# Editing an antibody Fv against bacterioferritin-associated ferredoxin

The target was bacterioferritin-associated ferredoxin from Pseudomonadaceae: MYVCLCTGVTDGQIRDAIYDGCCSYREVRQATGVASQCGKCACLAKQVVRETLTELQSSQPAIPYPVEFNVA

The starting heavy (HC) and light (LC) chains, each numbered sequentially, were: VH: QVQLQQSGAELVKPGASVKLSCTPSGFTITKSFMQWVKQRPEQGLEWIGRIYPRTGLIKYDPKFQGKATITADTSSNTAYLQLSSLTSEDTAVYYCASLRRGYYGFERRSYWGQGTTVTVSS VL: DIEMTQSPSSLGVSVGEKVTMSCKSSQNLFDDDDEINFLAWYQQKPGQSPKLLIYWASRRASGVPDRFTGTGSGTDFTLTISSVKAEDLAVYYCQQSLDDVDTFGAGTKLELK

Here is the predicted structure of the unmutated complex.
């Protein structure tokens, strides 16, 4: 489903950017170009970003994953 | 272990071009922003630009427009910085860097290459 | 175009002292959409690549000791080292990432007396 017709950005592309490591709406804009040309789709884009980040955060396991970059 | 391996030092003449490379190990470049930073001898850091390799979207600092060209090749997992029409002002160390989300969701991690020294001598 | 002003340009300190350094931006770095101050602090030791210390004004990056604290909001930001160690000798840079061009400050150099 298109979120931004001016830039041709879909909700799937926004979700992919978040899964790939974007942690904010600003980063999603920088990665996808959503709402960069006309601003009309900013509200829907922010909604998709917020929903996706919330879903990702609530799906985190209760037990911490072991992988961190540690410096002695 | 995540590392960004940069290409080796370059000694070049004025007017030439050079293409620097940056290859991460431990992740695929499509999962990050890749950025380039310039540091002239005994001076501060200057942001050149960034690329998001999945979409190919690039932004430059206007002062590097026409000087720098940032690209990425996802098949070789490598980002590139090309510098054209070299002058003595281009003598610097050039860093690549990647900003990624940590394992715990919104934690941020920053990885930097070792830097590539470019020396432009007349 | 956002300008970043760091002060002082250099500091002489003794091991164990508390140190503060300032970073000021020409524009408000607080973004209403994300509710984040897009300000980071980097440490660069002699001969080394920069290392992220603080992101979003006050969050420590992984592996950064508790003695490093970022505070501030809007246009005025401070990096504090509560008890300086010899290994903290470096140049400290702030960076904004609010606009499309990520501007660094000129740096604050921390030296031993």
């Amino acid at each position: 489903m298109y979120v931004c017709l001016c830039t041709g950005v879909t909700d799937g592309q926004i979700r992919d950017a978040i899964y790939d490591g974007c942690c904010s709406y600003r980063e999603v804009r920088q990665a996808t170009g959503v709402a960069s040309q006309c601003g009309k789709c900013a509200c829907l884009a922010k909604q998709v970003v917020r929903e996706t980040l919330t879903e990702l955060q609530s799906s985190q396991p209760a037990i911490p994953y072991p992988v961190e970059f540690n410096v002695a | 272990q995540v590392q960004l391996q940069q290409s080796g030092a370059e000694l070049v003449k004025p007017g030439a071009s050079v293409k620097l490379s940056c290859t991460p190990s431990g992740f695929t470049i499509t999962k990050s922003f890749m950025q380039w930073v310039k540091q002239r001898p005994e001076q501060g850091l200057e942001w050149i630009g960034r690329i998001y390799p999945r979409t190919g979207l690039i932004k430059y600092d206007p002062k590097f427009q026409g000087k720098a060209t940032i690209t990425a090749d996802t098949s070789s997992n490598t980002a590139y910085l090309q510098l054209s029409s070299l002058t003595s002002e281009d003598t610097a160390v050039y860093y690549c860097a990647s900003l990624r989300r940590g394992y715990y969701g919104f934690e941020r991690r920053s990885y930097w290459g070792q830097g590539t020294t470019v020396t432009v001598s007349s | 175009d956002i300008e970043m002003t760091q002060s002082p340009s250099s500091l002489g300190v003794s091991v164990g002292e508390k140190v503060t350094m300032s970073c000021k931006s020409s524009q408000n770095l607080f973004d209403d959409d994300d509710e984040i101050n897009f300000l980071a602090w980097y440490q660069q030791k002699p001969g080394q690549s920069p290392k992220l210390l603080i992101y979003w004004a006050s969050r420590r990056a992984s592996g950064v000791p508790d003695r490093f604290t970022g505070t501030g909001s809007g246009t005025d930001f401070t990096l504090t080292i509560s008890s300086v160690k010899a290994e903290d000798l470096a140049v400290y840079y702030c960076q904004q990432s609010l606009d499309d061009v990520d501007t660094f400050g000129a740096g604050t150099k921390l030296e031993l007396k």

All structures and binding changes described here were predicted, not measured.

## Step 1. HC Phe33Tyr, HC Leu57Val and LC Asp33Gly

These edits seemed to leave predicted affinity lower, so the starting design remained the parent. HC Phe33 had rested against target Glu27, Gln30 and Ala31, and HC Leu57 against target Thr32, while LC Asp33 had formed a salt bridge with target Lys46. The variant could not be placed reliably, so the lost charge was only one possible cause.

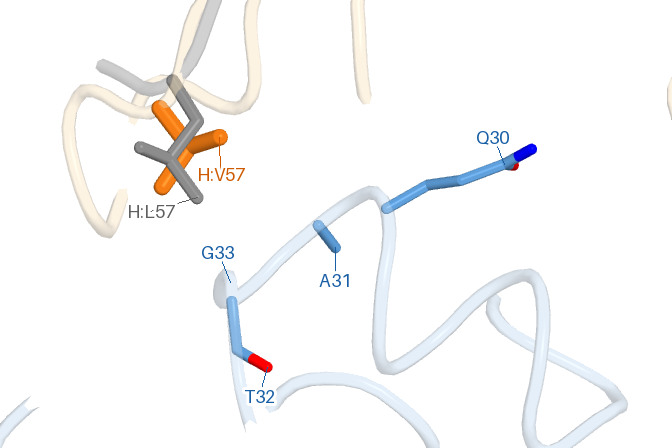
HC Leu57Val is shown near target Ala31 and Thr32, with the old side chain gray, the new one orange and target residues blue. These views use one predicted model apiece and draw its polar contacts as dashes; a bond that most other predictions lack is treated as absent in the text.

## Step 2. HC Tyr52Ile, Arg101Tyr, Tyr104Arg and Tyr111Trp

Between this variant and the parent, the predicted advantage went to the parent, which was kept. HC Arg101 had hydrogen-bonded to the backbone of target Ile18 and Tyr19. HC Tyr52 and Tyr104 had touched target Ala31 and Pro64, respectively, and HC Tyr111 had lacked a stable contact. No dependable binding mode emerged to show which replacement mattered.

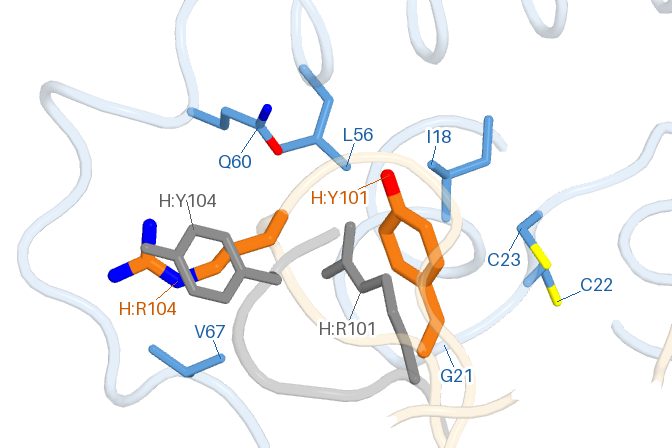
HC Arg101Tyr and Tyr104Arg are shown with target Ile18, Gly21, Cys23 and Gln60.

## Step 3. HC Gly102Asn

With HC Gly102Asn, the modelled interface was likely better, and the variant became the parent. Neither residue held a steady target contact. Elsewhere, HC Tyr52 gained a hydrogen bond to target Asp20, HC Tyr103 met target Leu56, and HC Arg101 traded a bond to the target backbone at Tyr19 for one at Gly21. Replacing flexible glycine may have helped indirectly by reshaping CDR-H3.

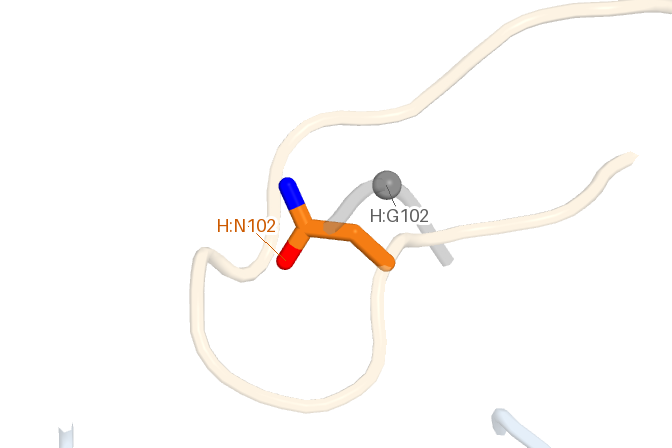
HC Gly102Asn is shown with no target residue close enough to draw.

## Step 4. LC Asp34Trp and Ser97Ala

This pair was predicted to be detrimental to binding and was dropped. In CDR-L1, Asp34 had hydrogen-bonded to the backbone of target Tyr25 and Arg26. Tryptophan lost those bonds while reaching target Val49, Arg50 and Leu53. LC Ala97 gained a backbone bond to target Arg26, which serine had only grazed. Aspartate suits the exposed amides at the start of a helix, and added bulk may have been a poor substitute.

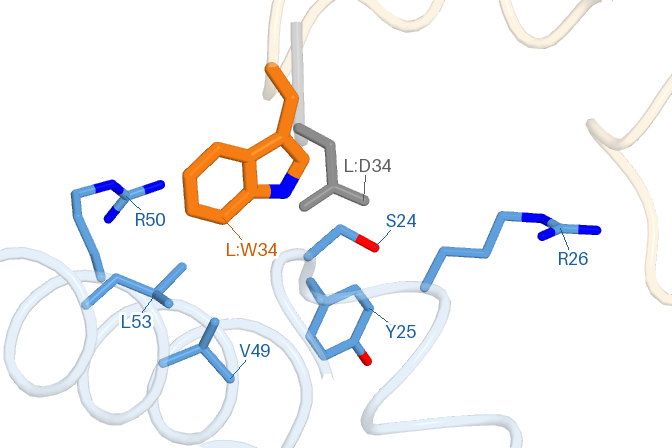
LC Asp34Trp is shown with target Tyr25, Arg26, Val49, Arg50 and Leu53.

## Step 5. LC Leu98Ser

The LC Leu98Ser edit seemed to do little to predicted binding, and the parent stayed. Serine gave up leucine's packing against target Arg26 but kept the backbone hydrogen bond, suggesting that this CDR-L3 position worked mainly through its main chain.

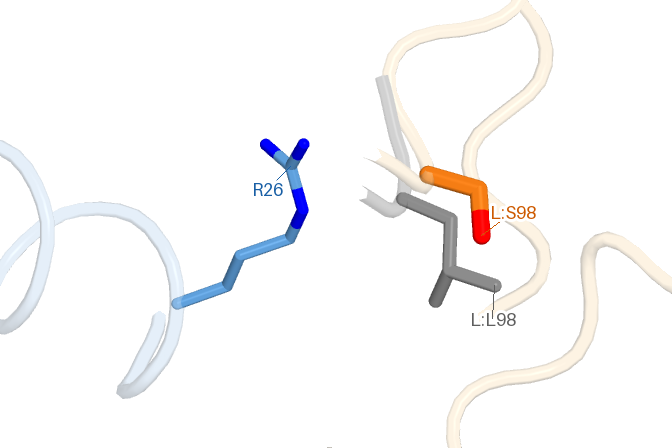
LC Leu98Ser is shown beside target Arg26.

## Step 6. LC Asp31His

Introducing LC Asp31His decreased predicted affinity, so aspartate was retained. It had only brushed target Arg26 in this parent, and histidine likewise skimmed target Tyr25 and Arg26. Such faint contacts explained little, though the starting model's salt bridge here suggested that negative charge was useful.

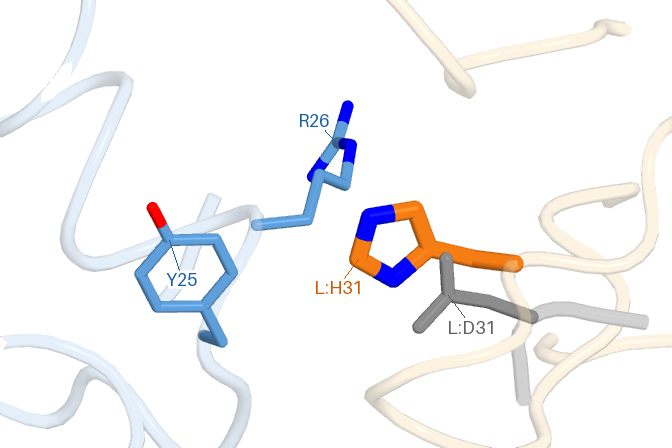
LC Asp31His is shown with target Tyr25 and Arg26.

## Step 7. HC Tyr52Gln and Tyr104Gly

These edits appeared to leave computed affinity lower and were discarded. HC Tyr52 had bonded to target Asp20 and leaned on Ala31, while HC Tyr104 had lain along target Ser59, Gln60 and Pro61. Removing two aromatic rings plausibly cost packing, but the variant's placement was too uncertain to tell.

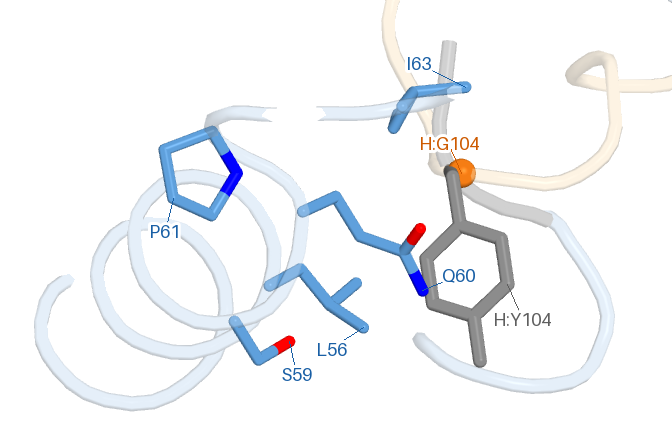
HC Tyr104Gly is shown with target Ser59, Gln60 and Pro61.

## Step 8. HC Phe33His and Tyr103Gly

Against the parent, this variant had the predicted advantage, and both edits were carried forward. HC His33 lost phenylalanine's contacts with target Gln30 and Ala31. HC Gly103 lost tyrosine's contact with target Leu56 and scarcely reached Val67. These losses did not explain the improvement.

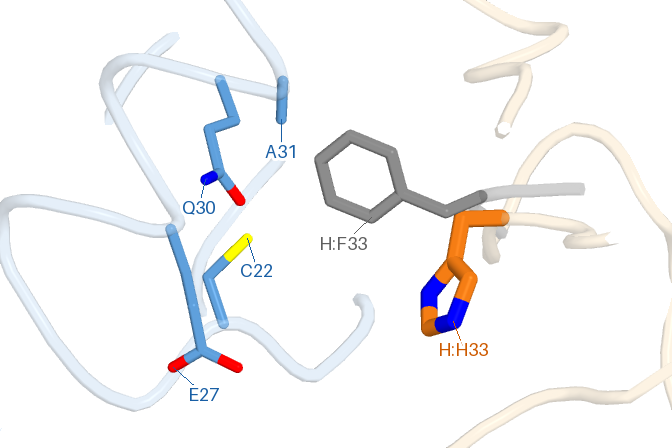
HC Phe33His is shown with target Glu27, Gln30 and Ala31.

## Step 9. HC Ser32Pro, His33Phe, Gly103Ala and Arg109Lys

The computed interface with these edits was likely better than the parent's, and all were adopted. HC Pro32 settled against target Asp20 and Gly21, and HC Lys109 against target Phe69, whereas their predecessors had made only glancing contacts. HC Ala103 lightly touched target Leu56 and Asn70, and the restored HC Phe33 had no steady partner. The added packing may have helped, but this step isolated no edit.

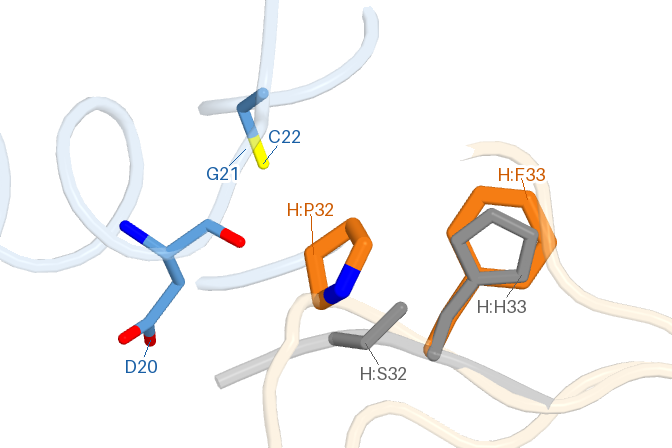
HC Ser32Pro and His33Phe are shown with target Asp20, Gly21 and Cys22.

## Step 10. HC Ala103Gly

On its own, HC Ala103Gly was likely detrimental to modelled binding, so alanine stayed. Both residues merely skirted the target. Elsewhere, HC Tyr52 switched its hydrogen bond from target Gln30 to Asp20, and HC Arg54 lost packing against that aspartate. Alanine's benefit may therefore have come through loop shape.

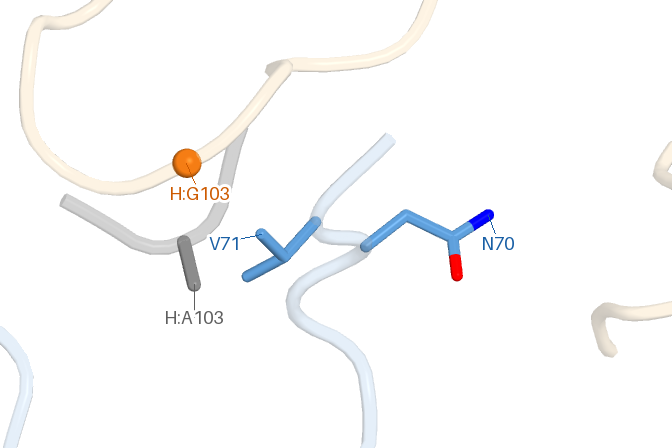
HC Ala103Gly is shown near target Asn70 and Val71, with the old binder laid onto the new pose.

## Step 11. HC Pro32Ser and Ala103Gly

This pair seemed to hurt predicted binding and was not kept. HC Ser32 lost proline's contacts with target Asp20 and Gly21, while HC Gly103 only grazed target Tyr65. Since the glycine edit had been unfavorable alone, serine could not be assigned the blame.

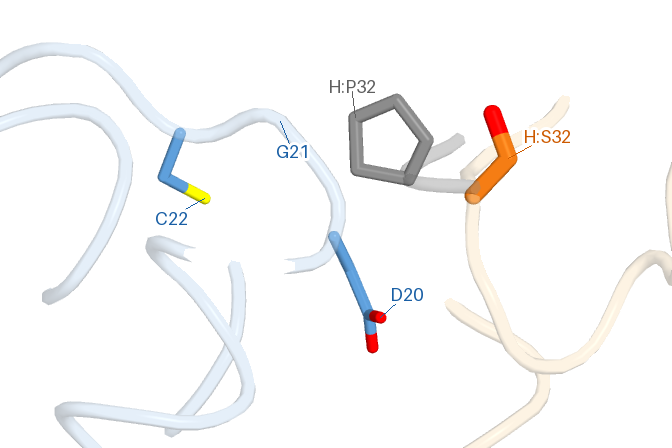
HC Pro32Ser is shown with target Asp20, Gly21 and Cys22.

## Step 12. HC Pro32Ser, Leu99Pro, Asn102Gln and Arg108Ala

Introducing these edits sharply decreased predicted affinity, and the parent stood. HC Ala108 lost arginine's salt bridge to target Glu27 and its packing against Cys23. HC Gln102 lost asparagine's contact with target Phe69, HC Ser32 let go of target Asp20 and Gly21, and the binder shifted. The missing salt bridge was a plausible cause, although proline at HC 99, a position without steady contacts, could also have distorted CDR-H3.

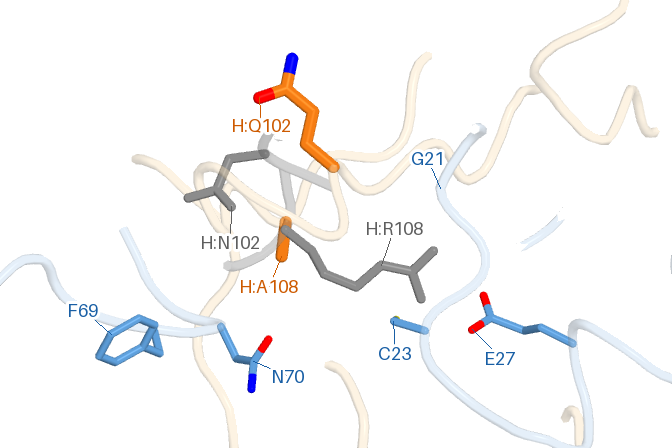
HC Asn102Gln and Arg108Ala are shown with target Cys23, Glu27 and Phe69.

## Step 13. HC Gly26Val and LC Leu98Arg

These edits apparently left predicted affinity lower and were set aside. HC Val26 lost glycine's faint contact with target Asn70. LC Arg98, like serine earlier, kept the backbone bond to target Arg26 without leucine's packing. Because serine had been tolerated, repulsion between the arginines or strain from valine seemed likelier than lost packing alone.

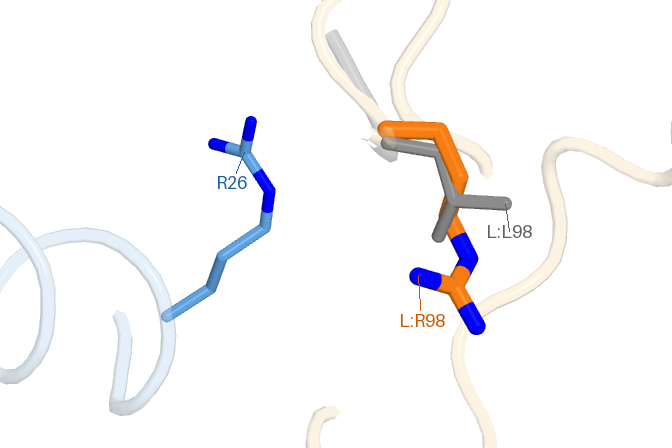
LC Leu98Arg is shown beside target Arg26.

## Step 14. HC Thr30Tyr

Comparing HC Thr30Tyr with the parent gave the predicted edge to the parent, so threonine remained. Both residues hardly reached target Asp20. Elsewhere, HC Phe33 gained contact with target Gln30 and Ala31 as HC Tyr52 lost its hold on that glutamine, a reshuffle that offered no clear explanation.

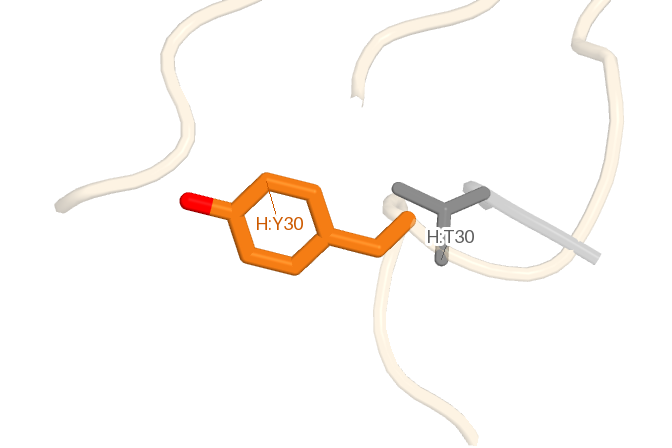
HC Thr30Tyr is shown with no target residue close enough to draw.

## Step 15. HC Arg101Ser

With HC Arg101Ser, the modelled interface was likely worse, and arginine was kept. It had bonded to the backbone of target Ile18 and lain across Gly21 and Cys23. Serine engaged only target Gly21, through packing and a hydrogen bond. Arginine's reach probably let it serve the carbonyls at the helix end while covering the adjoining loop.

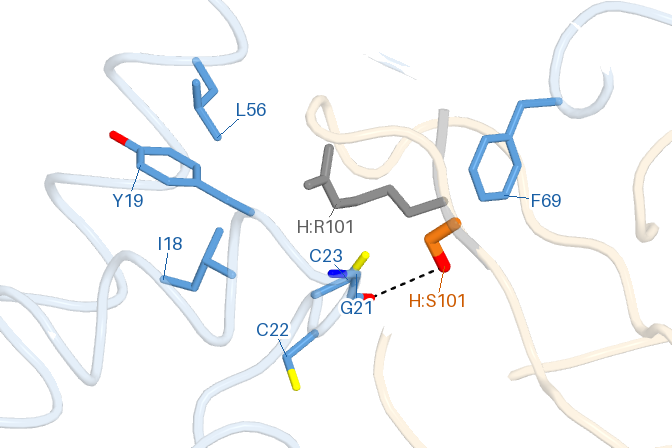
HC Arg101Ser is shown with target Ile18, Tyr19, Gly21 and Cys23.

## Step 16. HC Pro32Ser, HC Thr55Leu and LC Phe38Tyr

This combination was predicted to benefit binding and became the parent. LC Phe38 had rested against target Ser24 and Arg26; tyrosine, with its added hydroxyl, hydrogen-bonded to that serine and contacted target Arg26 and Glu27. HC Leu55 exchanged threonine's bond to the target Ala31 backbone for packing against target Gln13 and Thr32. HC Ser32 gave up proline's packing, but neighboring HC Phe33 now covered target Asp20, Gly21 and Cys22. No edit could be credited separately.

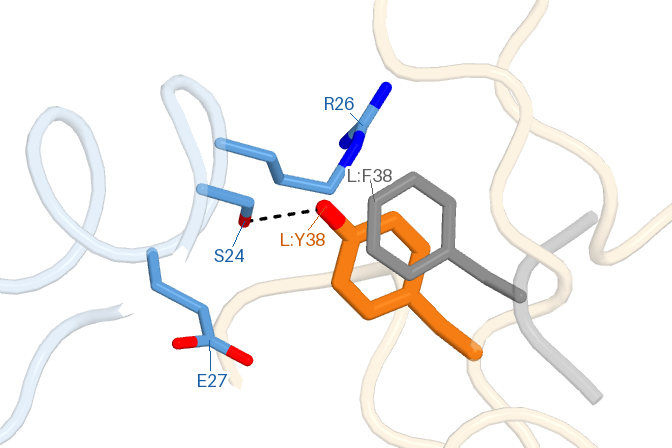
LC Phe38Tyr is shown with target Ser24, Arg26 and Glu27.

## Step 17. HC Leu55Asn, Leu57Ile and Ala103Gly

These edits seemed to make little difference to predicted binding and were not adopted. HC Asn55 replaced leucine's packing with a bond to the target Ala31 backbone, and HC Ile57 preserved contact with target Thr32. HC Gly103 formed a main-chain bond with target Val67, where alanine had only brushed target Leu56. Gains and losses may have cancelled.

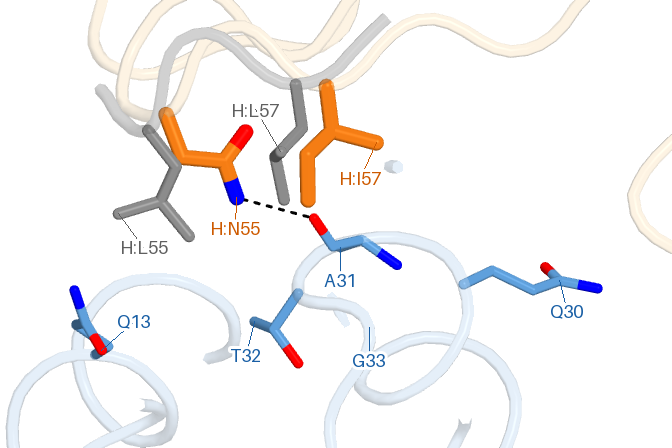
HC Leu55Asn and Leu57Ile are shown with target Gln13, Ala31 and Thr32.

## What the predictions favored

The best design came from step 16 and carried HC Thr55Leu, Gly102Asn, Tyr103Ala and Arg109Lys with LC Phe38Tyr. Its predicted binding was far better than the starting design's, with moderate confidence in the modelled interface.

Its sequence was: VH: QVQLQQSGAELVKPGASVKLSCTPSGFTITKSFMQWVKQRPEQGLEWIGRIYPRLGLIKYDPKFQGKATITADTSSNTAYLQLSSLTSEDTAVYYCASLRRNAYGFERKSYWGQGTTVTVSS VL: DIEMTQSPSSLGVSVGEKVTMSCKSSQNLFDDDDEINYLAWYQQKPGQSPKLLIYWASRRASGVPDRFTGTGSGTDFTLTISSVKAEDLAVYYCQQSLDDVDTFGAGTKLELK

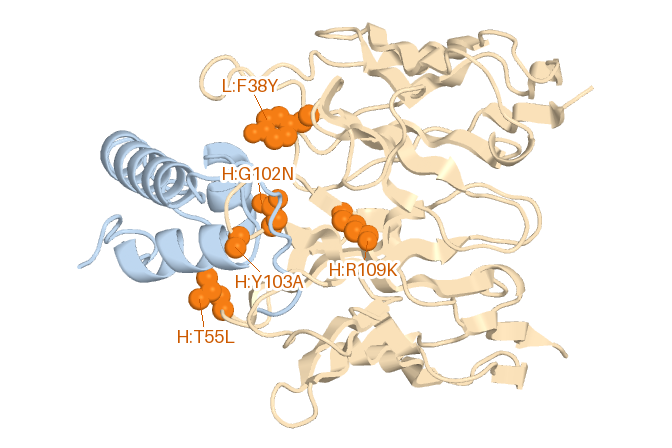
The final complex is shown with the target pale blue, the binder pale orange and side chains that differ from the start as orange spheres.

On the heavy chain, the predictions favored long, positive side chains: Arg101 at the backbone of target Ile18 and Tyr19, Arg108 at target Glu27, and Arg54 at target Asp16 and Asp20. Only Arg101 was tested alone. Aromatic HC Phe33 and Tyr52 covered target Asp20 and Ala31, leucines at HC 55 and 57 met target Thr32, and HC Tyr104 and Phe106 lay along the target stretch from Leu53 to Pro61. Single edits favored asparagine at HC 102 and alanine at HC 103 over glycine, despite little direct contact.

On the light chain, the favored design placed aspartates at 31, 33 and 34, facing target Arg26, Lys46 and the Tyr25–Arg26 backbone, respectively. LC Tyr38 offered a hydrogen bond to target Ser24, and the CDR-L3 backbone bonded to target Arg26 and Gln30.

The predictions argued against replacing those aspartates, shortening HC Arg101 or Arg108, removing the rings at HC 52 and 104, or placing tyrosine at HC 30, although several of these warnings rested on combined edits.